A tyrosine on the target's N-terminal helix, flanked by a lysine and a phenylalanine, marked one end of a long site that ran through nonpolar side chains to a cluster of charged ones. The target was a UXT homolog-like protein from Tenebrionidae, and the binder was a 68-residue minibinder with two helices.

Target sequence: MMSPTEVSKKIKDYETFLEDTLKRDLADVQNILKDKVKKYKEWEEVQQVTKTINEFKEKDRDMVVRVGLGCGVHVSGEVSDYERTFVNIGLGCLLEMDCDEADKYSNIRMRSLKKDIDHYRSLAVHVKVNIKMVLLAISELQSLMLNK

Starting binder: MRFRILEKLDELVEFLRKAAEETERAIRRLKERDDDDDDDDEEEIEILEARLAIYKKQIPRFLALISS

This is the structural model for those sequences.
């Protein structure tokens, strides 16, 4: 049979473990996870750009324009400067790759980040379960102090 | 018939031990599966080792808490 002093000490020890170990570990895992998700979304944006460019390519350069020379004479002009389009989209650090290389590389990076995210999500769940169990244990100990 | 959380803390430690063992096995499989030059496996090993380090920190602290 535990004395009130022994129960109070156990509550304090459990709270210390909760604060110094479990909550700290959860915060660390959540910060890493947040960074990985942010990087995943950045690569997702790169992939959307490559898909848009490929859709323009599939339409066989529908950006053919007509240039009038006067007297009813016209010539066809074609916009074919895809390299400037890459620069103007704001992908400067990745613009040294063509569209197919960027798509392949983005897929590799996203697959790797997905594995990382899944590992850290699972770890976060484990730590959250531990936190919940310790909180319930503290609640049970507090109940013992109130039953007098 | 009474459910008591304090009695379940031993099960939680065992759960953590099993999770650590599974993580160790996953690391061993990756190291044995391929050559030393595999870059994708090396990154996954680093993540699994970080995960294992957390389990190895929590288990002895939890045991000390339960034993006191």
């Amino acid at each position: 049979m535990m004395s009130p002093t022994e129960v109070s000490k156990k509550i304090k020890d459990y709270e210390t473990f909760l604060e110094d170990t479990l909550k700290r570990d959860l915060a660390d895992v959540q910060n890493i996870l947040k960074d990985k998700v942010k990087k995943y979304k950045e690569w997702e944006e790169v992939q959307q750009v490559t898909k848009t460019i490929n859709e323009f390519k599939e339409k066989d350069r529908d950006m053919v324009v007509r240039v009038g020379l006067g007297c009813g004479v016209h010539v066809s002009g074609e916009v074919s400067d895809y390299e400037r389009t890459f620069v103007n989209i704001g992908l400067g650090c990745l613009l040294e790759m063509d569209c197919d290389e960027a798509d392949k590389y983005s897929n590799i990076r996203m697959r790797s980040l997905k594995k990382d995210i899944d590992h850290y999500r699972s770890l976060a769940v484990h730590v959250k379960v531990n936190i919940k169990m310790v909180l319930l244990a503290i609640s049970e100990l507090q109940s013992l102090m109130l039953n007098k | 018939m009474r459910f008591r959380i304090l009695e379940k803390l031993d099960e939680l430690v065992e759960f953590l031990r099993k999770a650590a063992e599974e993580t160790e096995r996953a690391i061993r499989r990756l190291k044995e599966r391929d050559d030393d030059d595999d870059d994708d496996d090396e990154e996954e090993i680093e993540i699994l080792e970080a995960r294992l380090a957390i389990y190895k920190k929590q288990i002895p602290r939890f045991l000390a808490l339960i034993s006191s």

All structures and outcomes were computed by a prediction model, not measured, and real binding may differ. Each candidate was made from the best design so far, the parent, which stayed in place unless a replacement is noted. Substituted residues belong to the binder, and their contact partners to the target.

## Candidate 1

R61→H and L65→F altered the end of the second helix. R61 had rested against target F17 and hydrogen-bonded to T21, while L65 lay against D13, Y14 and F17. The variant was predicted to be a far weaker binder than its parent. No reliable pose emerged, so neither substitution could be singled out.

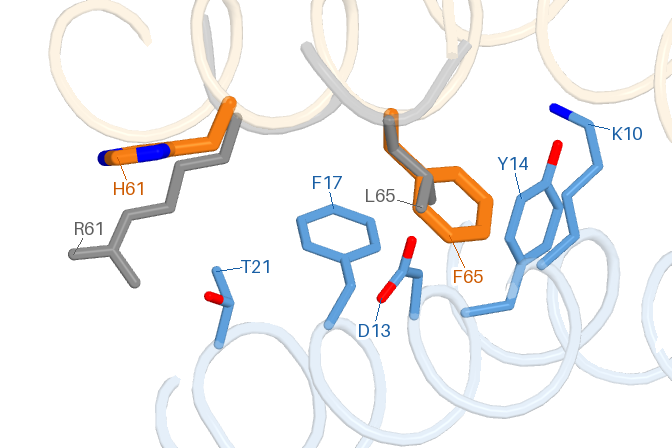
R61→H and L65→F, overlaid on the parent's pose near target Y14, F17 and T21, with old side chains gray, new ones orange and target residues blue. Here and below, any dashes link polar atoms that lie close in one sampled model; the description keeps to bonds found in a majority of the models.

## Candidate 2

I54→Y, K57→R and L65→F replaced residues that touched target L123, formed a salt bridge with D25, and lay against D13, Y14 and F17, respectively. The predicted result was much poorer binding. The model could not place the binder with confidence, leaving the cause open.

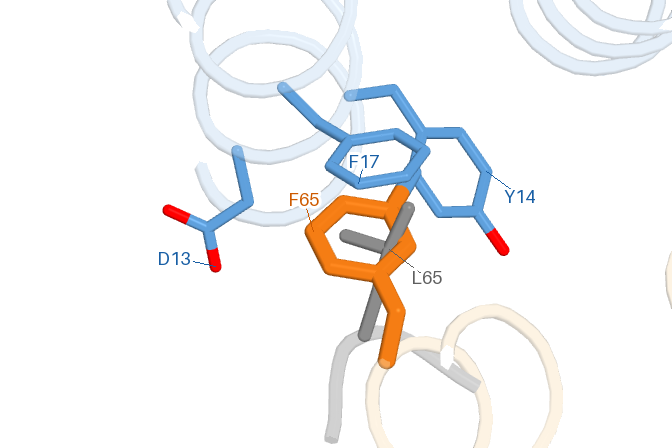
L65→F beside target D13, Y14 and F17.

## Candidate 3

K8→Y changed a lysine that grazed target M133, and Q58→V a glutamine that touched L22 and hydrogen-bonded to D25 and N130. Relative to the parent, this candidate was expected to bind far worse. Its pose was uncertain. Valine cannot make those hydrogen bonds, but either substitution could have been responsible.

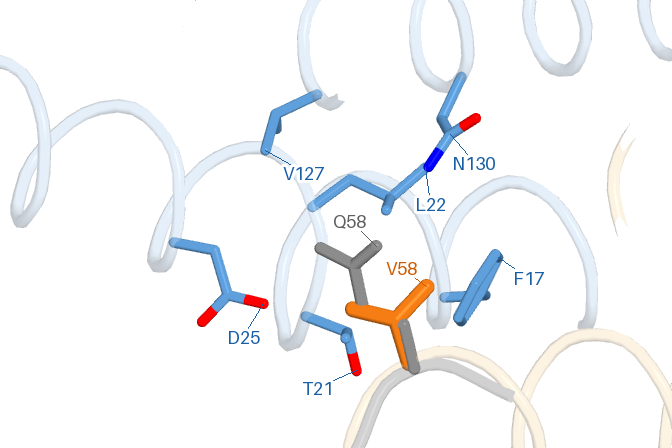
Q58→V, overlaid on the parent's pose near target L22, D25 and N130.

## Candidate 4

I5→L was paired with Q58→K. I5 had lain against target L136, A137 and E140, with a backbone hydrogen bond to E140, and Q58 linked D25 and N130. Built from the same parent, the variant was by prediction much the weaker binder. There was no dependable pose to interpret.

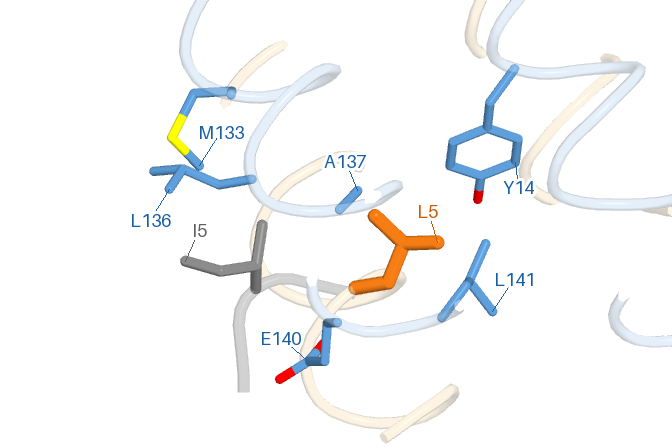
I5→L, overlaid on the parent's pose near target L136, A137 and E140.

## Candidate 5

K8→F, at the edge of target M133, joined R61→H and L65→F, whose original side chains both met F17. The computed outcome was sharply poorer binding. Again no trustworthy pose formed, so the added phenylalanine did not rescue the pair from candidate 1.

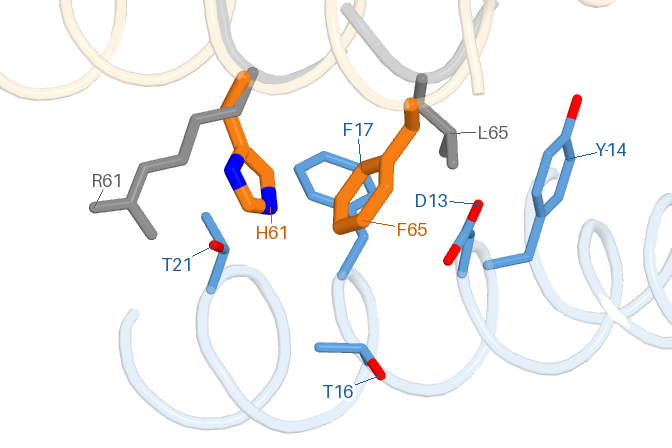
R61→H and L65→F, overlaid on the parent's pose near target Y14, F17 and T21.

## Candidate 6

L6→I, I47→V and R51→I all introduced β-branched side chains. L6 had contacted target Y14, A137, E140 and L141, and I47 had met D116, H119 and Y120. R51 touched L123 and hydrogen-bonded to the H119 backbone. Compared with the parent, the candidate was predicted to bind far worse. Its placement was too uncertain to show why.

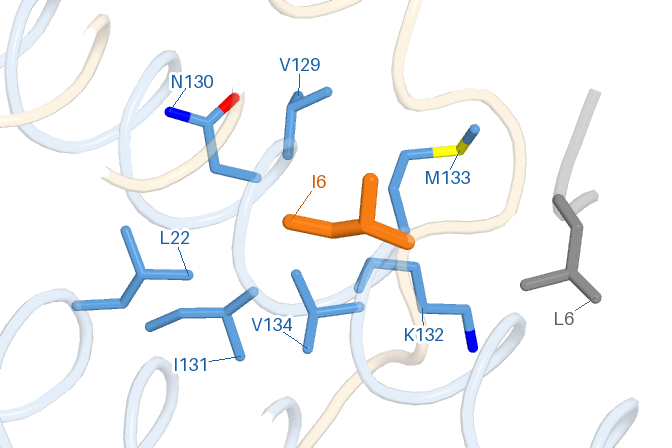
L6→I, overlaid on the parent's pose with target N130, M133 and V134.

## Candidate 7

D40→E lengthened an acid with no stable target contact, and I47→V shortened the residue lying against target D116, H119 and Y120. The variant was predicted to be a far stronger binder and became the parent. E40 formed a salt bridge with R111, while V47 kept the same partners. The extra methylene probably brought the carboxylate within reach of the arginine, although neither substitution was tested alone.

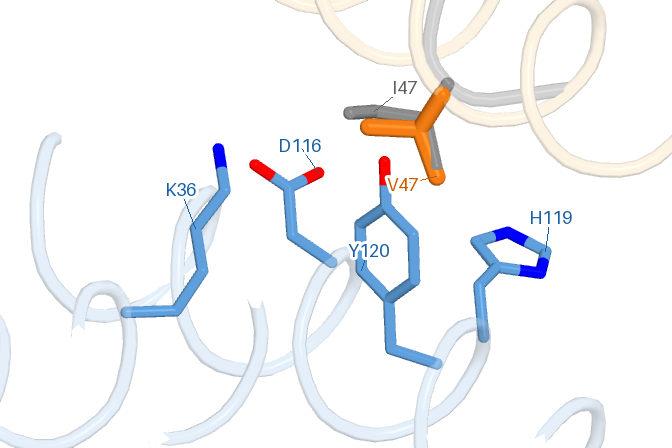
I47→V among target K36, D116, H119 and Y120.

## Candidate 8

L48→F enlarged a residue resting on target H119, and I66→Q changed one that only brushed K10 and Y14. In the model, binding became much poorer. Both positions kept their partners, but binder E40 lost its salt bridge to R111 and binder E44 its hydrogen bond to H119. The larger ring may have unsettled this end of the helix.

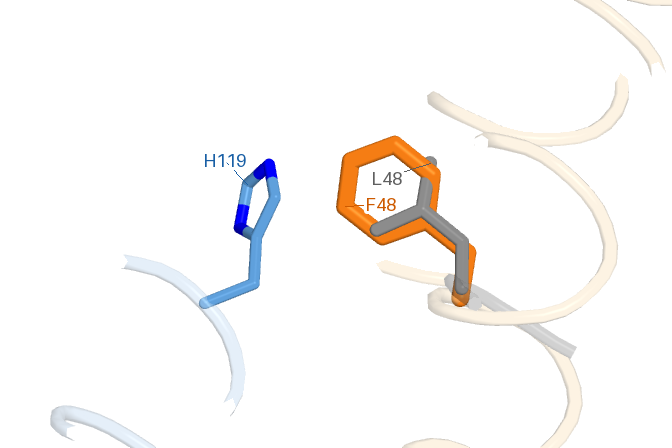
L48→F beside target H119.

## Candidate 9

K57→R and R61→H replaced the lysine paired with target D25 and the arginine contacting F17 and T21. Relative to the parent, far worse binding was expected. R57 kept the salt bridge and touched T21, but H61 retained only F17. Binder E40 and E43 lost their distant salt bridges to R111 and R109. Histidine was perhaps too short, consistent with the predicted losses in both earlier candidates carrying it.

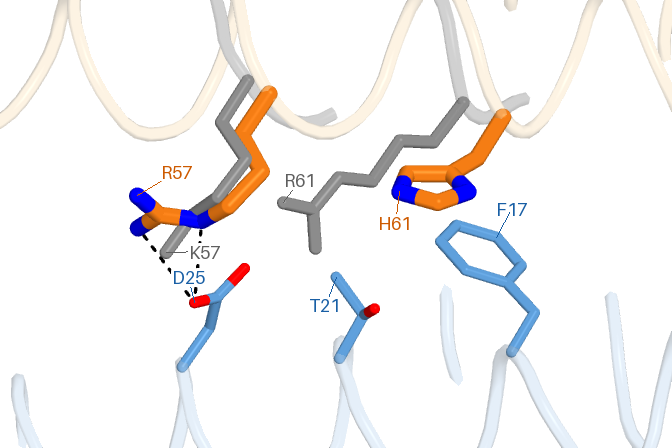
K57→R and R61→H near target F17, T21 and D25.

## Candidate 10

E11→I, L16→N and R51→I were combined. E11 had no persistent contact, L16 skimmed target N130, and R51 touched L123 while hydrogen-bonding to S122 and the H119 backbone. The variant was the stronger predicted binder and replaced the parent.

N16 hydrogen-bonded to H126 and N130, I51 nestled against H119, Y120 and L123, and I11 remained out of contact. A polar amide and a compact hydrocarbon plausibly suited their respective patches, outweighing losses such as the hydrogen bond from binder Y55 to H126. Their separate contributions were unresolved.

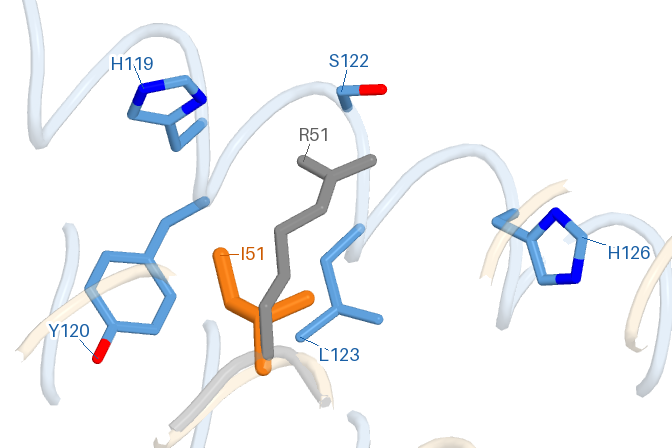
R51→I near target H119, Y120, S122 and L123.

## Candidate 11

L6→A, L9→M and E40→D affected both helices. L6 had contacted target Y14, A137, E140 and L141, L9 lay against Y14, and E40 formed salt bridges with R111 and K115. The prediction was poorer binding. M9 still met Y14, but A6 lost contact and D40 merely grazed S112 and K115. Both shortened side chains apparently fell short of their partners.

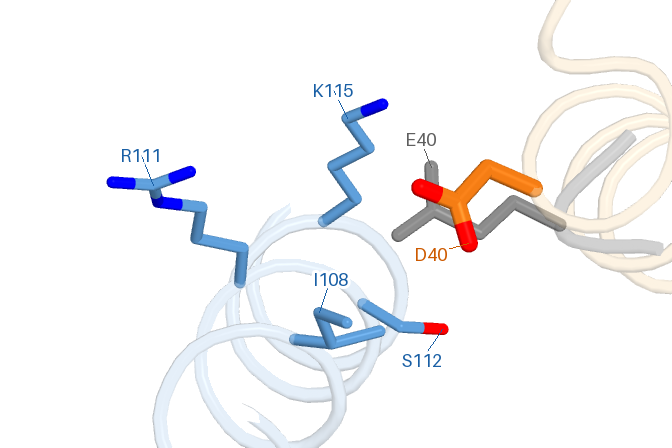
E40→D near target R111, S112 and K115.

## Candidate 12

L9→F and V47→E replaced aliphatic residues lying against target Y14 and against D116, H119 and Y120, respectively. Compared with the parent, the candidate was computed to bind far worse. F9 added a contact with A137. E47 gained a salt bridge to K36 and a hydrogen bond to Y120, but left H119 and sat close to D116. Repulsion between the acids may have outweighed the new bonds, though F9 could also have contributed.

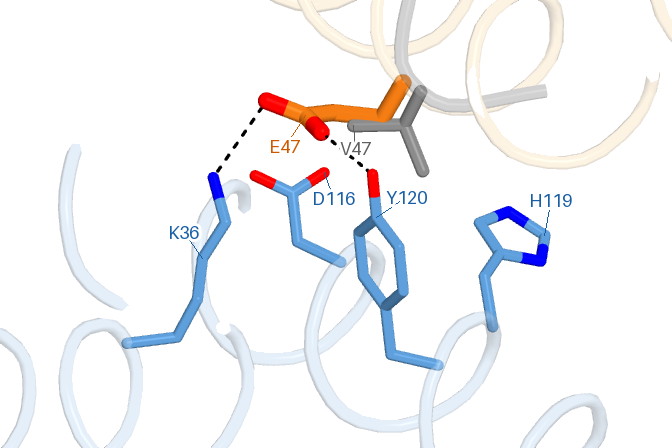
V47→E among target K36, D116, H119 and Y120.

## Candidate 13

I5→N changed a residue touching target M133, L136, A137 and E140, and Y55→M one touching L123 and H126. The variant was modelled as a weaker binder than its parent. M55 kept both partners, whereas N5 lost M133 and A137. An amide probably covered this nonpolar patch less well than isoleucine.

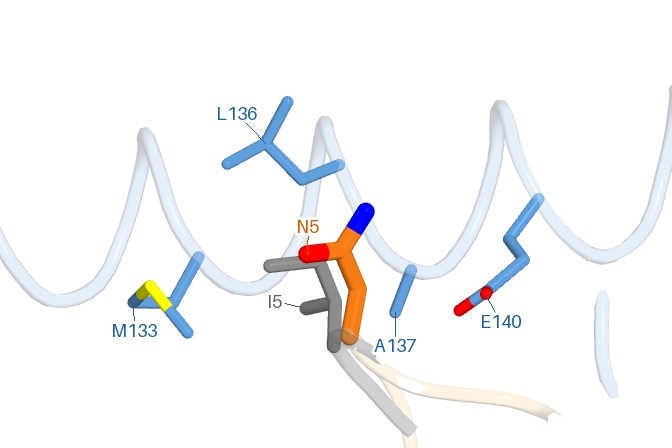
I5→N near target M133, L136, A137 and E140.

## Candidate 14

L6→Y, E44→D and F62→L were made together. L6 had met target Y14, A137, E140 and L141, E44 hydrogen-bonded to H119, and F62 lay against F17 and V134. The expected result was poorer binding. Y6 touched only K10, and L62 lost V134. D44 traded H119 for a salt bridge with K115, close to the like-charged D116. Any of these shifts could have contributed.

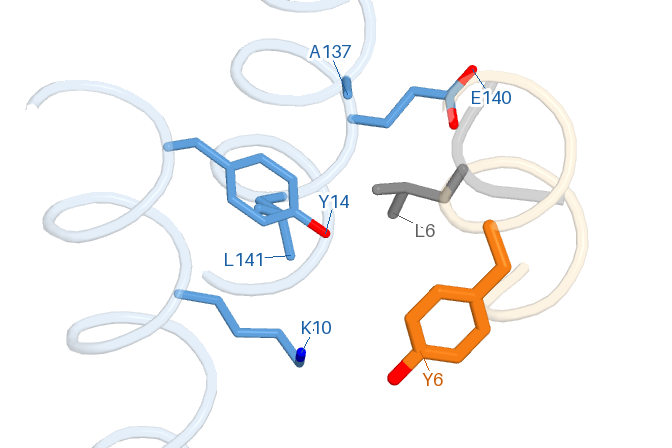
L6→Y near target K10, Y14, A137 and L141.

## Candidate 15

E43→L removed an acid that paired with target R109 and hydrogen-bonded to S112, but lay near D116. Q58→F replaced a glutamine that touched L22 and hydrogen-bonded to D25. Relative to the parent, binding was predicted to be about the same, and neither substitution was kept. L43 only brushed S112, while F58 contacted T21, L22, V127 and N130. Added nonpolar contact may have offset the lost polar bonds.

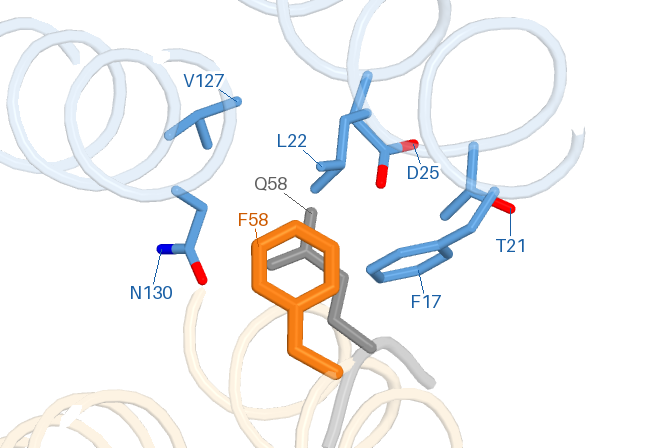
Q58→F among target T21, L22, D25, V127 and N130.

## Candidate 16

M1→S changed a terminal residue without lasting contacts, and I54→Y one lying against target D25 and L123. The variant was predicted to be the stronger binder and became the parent. Y54 kept both partners, reached V127 and hydrogen-bonded to D25, so its ring and hydroxyl seemed to suit this mixed surface. S1 only skimmed E140 and L144, but nearby binder R4 gained a salt bridge to E140, so either substitution may have helped.

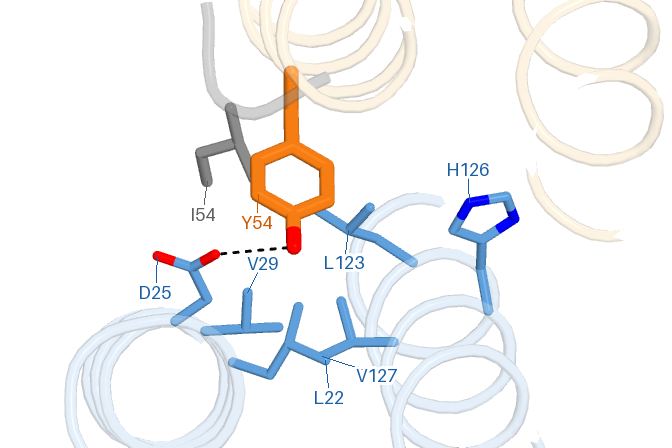
I54→Y near target D25, L123 and V127.

## Candidate 17

R4→W, I11→V and L65→E replaced the arginine paired with target E140, an isoleucine now touching M133, and the leucine against Y14 and F17. Computed binding was poorer. V11 retained M133, but W4 hardly reached E140, which paired with binder K8 instead. E65 kept F17 and made a backbone hydrogen bond to K10, yet lost Y14. A carboxylate was probably ill suited to these aromatic rings.

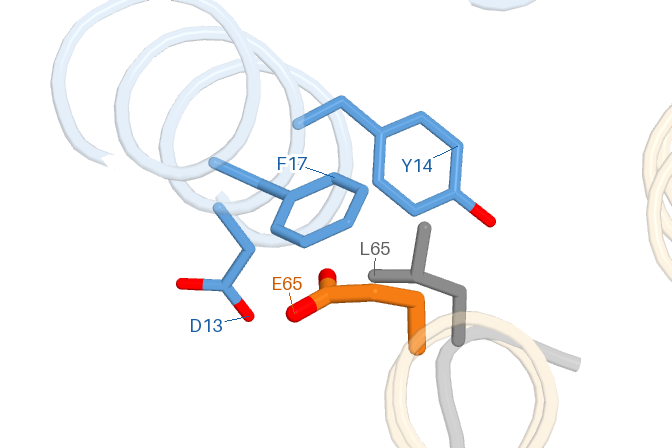
L65→E beside target D13, Y14 and F17.

## Candidate 18

E44→H, L48→Y and A50→V surrounded target H119 and Y120. E44 had hydrogen-bonded to H119, L48 rested against it, and A50 grazed Y120. Against the parent, worse binding was expected. Y48 and V50 kept their partners, but H44 shifted to K115, and binder I51 lost Y120. The missing hydrogen bond or the added bulk may explain the decline.

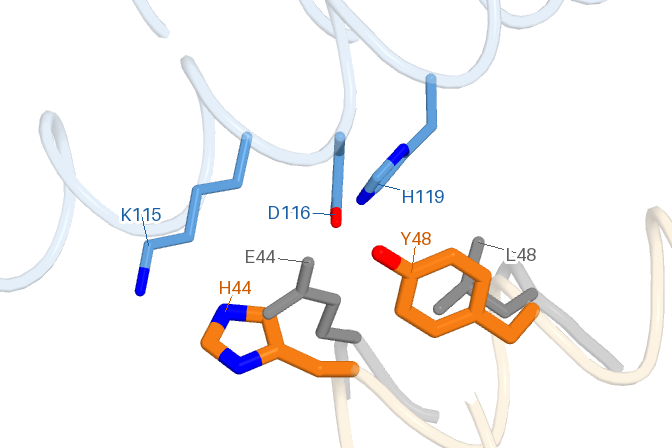
E44→H and L48→Y near target K115, D116 and H119.

## Candidate 19

K8→R changed a lysine now lying along target M133, L136 and A137, and L65→A the leucine against Y14 and F17. The variant was by prediction weaker than its parent. R8 held no stable contact and A65 only brushed Y14, suggesting that nonpolar coverage was lost at both positions.

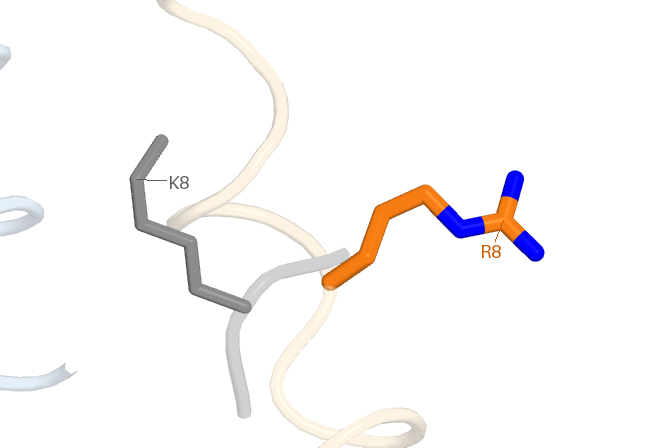
K8→R, with the parent overlaid on the new pose and no target residue close enough to draw.

## The final design and the site's preferences

Candidate 16 was the best design overall, with a confidently modelled interface and far stronger predicted binding than the start. It carried M1→S, E11→I, L16→N, D40→E, I47→V, R51→I and I54→Y. The last three had also appeared in early candidates with large predicted losses, showing that a group's outcome need not describe each member.

Final binder: SRFRILEKLDILVEFNRKAAEETERAIRRLKERDDDDDDEDEEEIEVLEAILAYYKKQIPRFLALISS

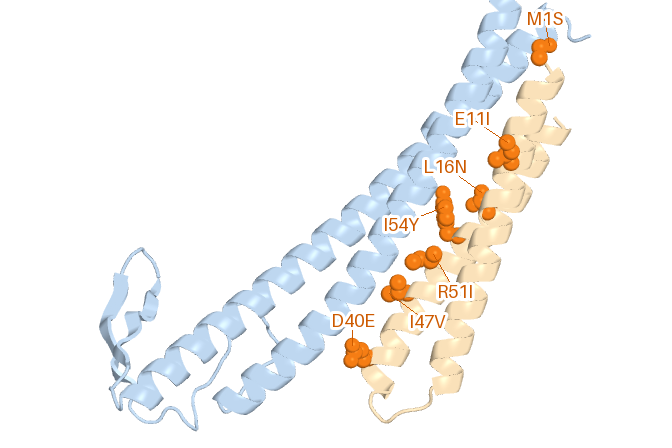
The final complex, with the target pale blue, the binder pale orange and side chains that differ from the start as orange spheres.

Because substitutions were always combined, preferences at single positions were inferences. Along the first helix, the predictions favored nonpolar contact from binder I5, L9, L12, F15 and the hydrocarbon stem of K8, spread over target Y14 and the stretch from V129 to L141. Binder R4 supplied a positive charge for target E140, and binder N16 an amide for target H126 and N130.

Along the second helix, they favored glutamate over aspartate at binder position 40, reaching target R111 and K115, and at 44, reaching H119. Aliphatic residues at 47, 48 and 51 suited target H119, Y120 and L123, and tyrosine at 54 served both target D25 and V127. Binder R61, F62 and L65 covered the area around target F17, while binder positions 43 and 58 tolerated a joint exchange for nonpolar residues.

The predictions disfavored candidates that placed an acid at binder position 47 near target D116, an amide at 5, an aromatic ring at 48 or histidine at 61, as well as every candidate that replaced binder L6 or L65.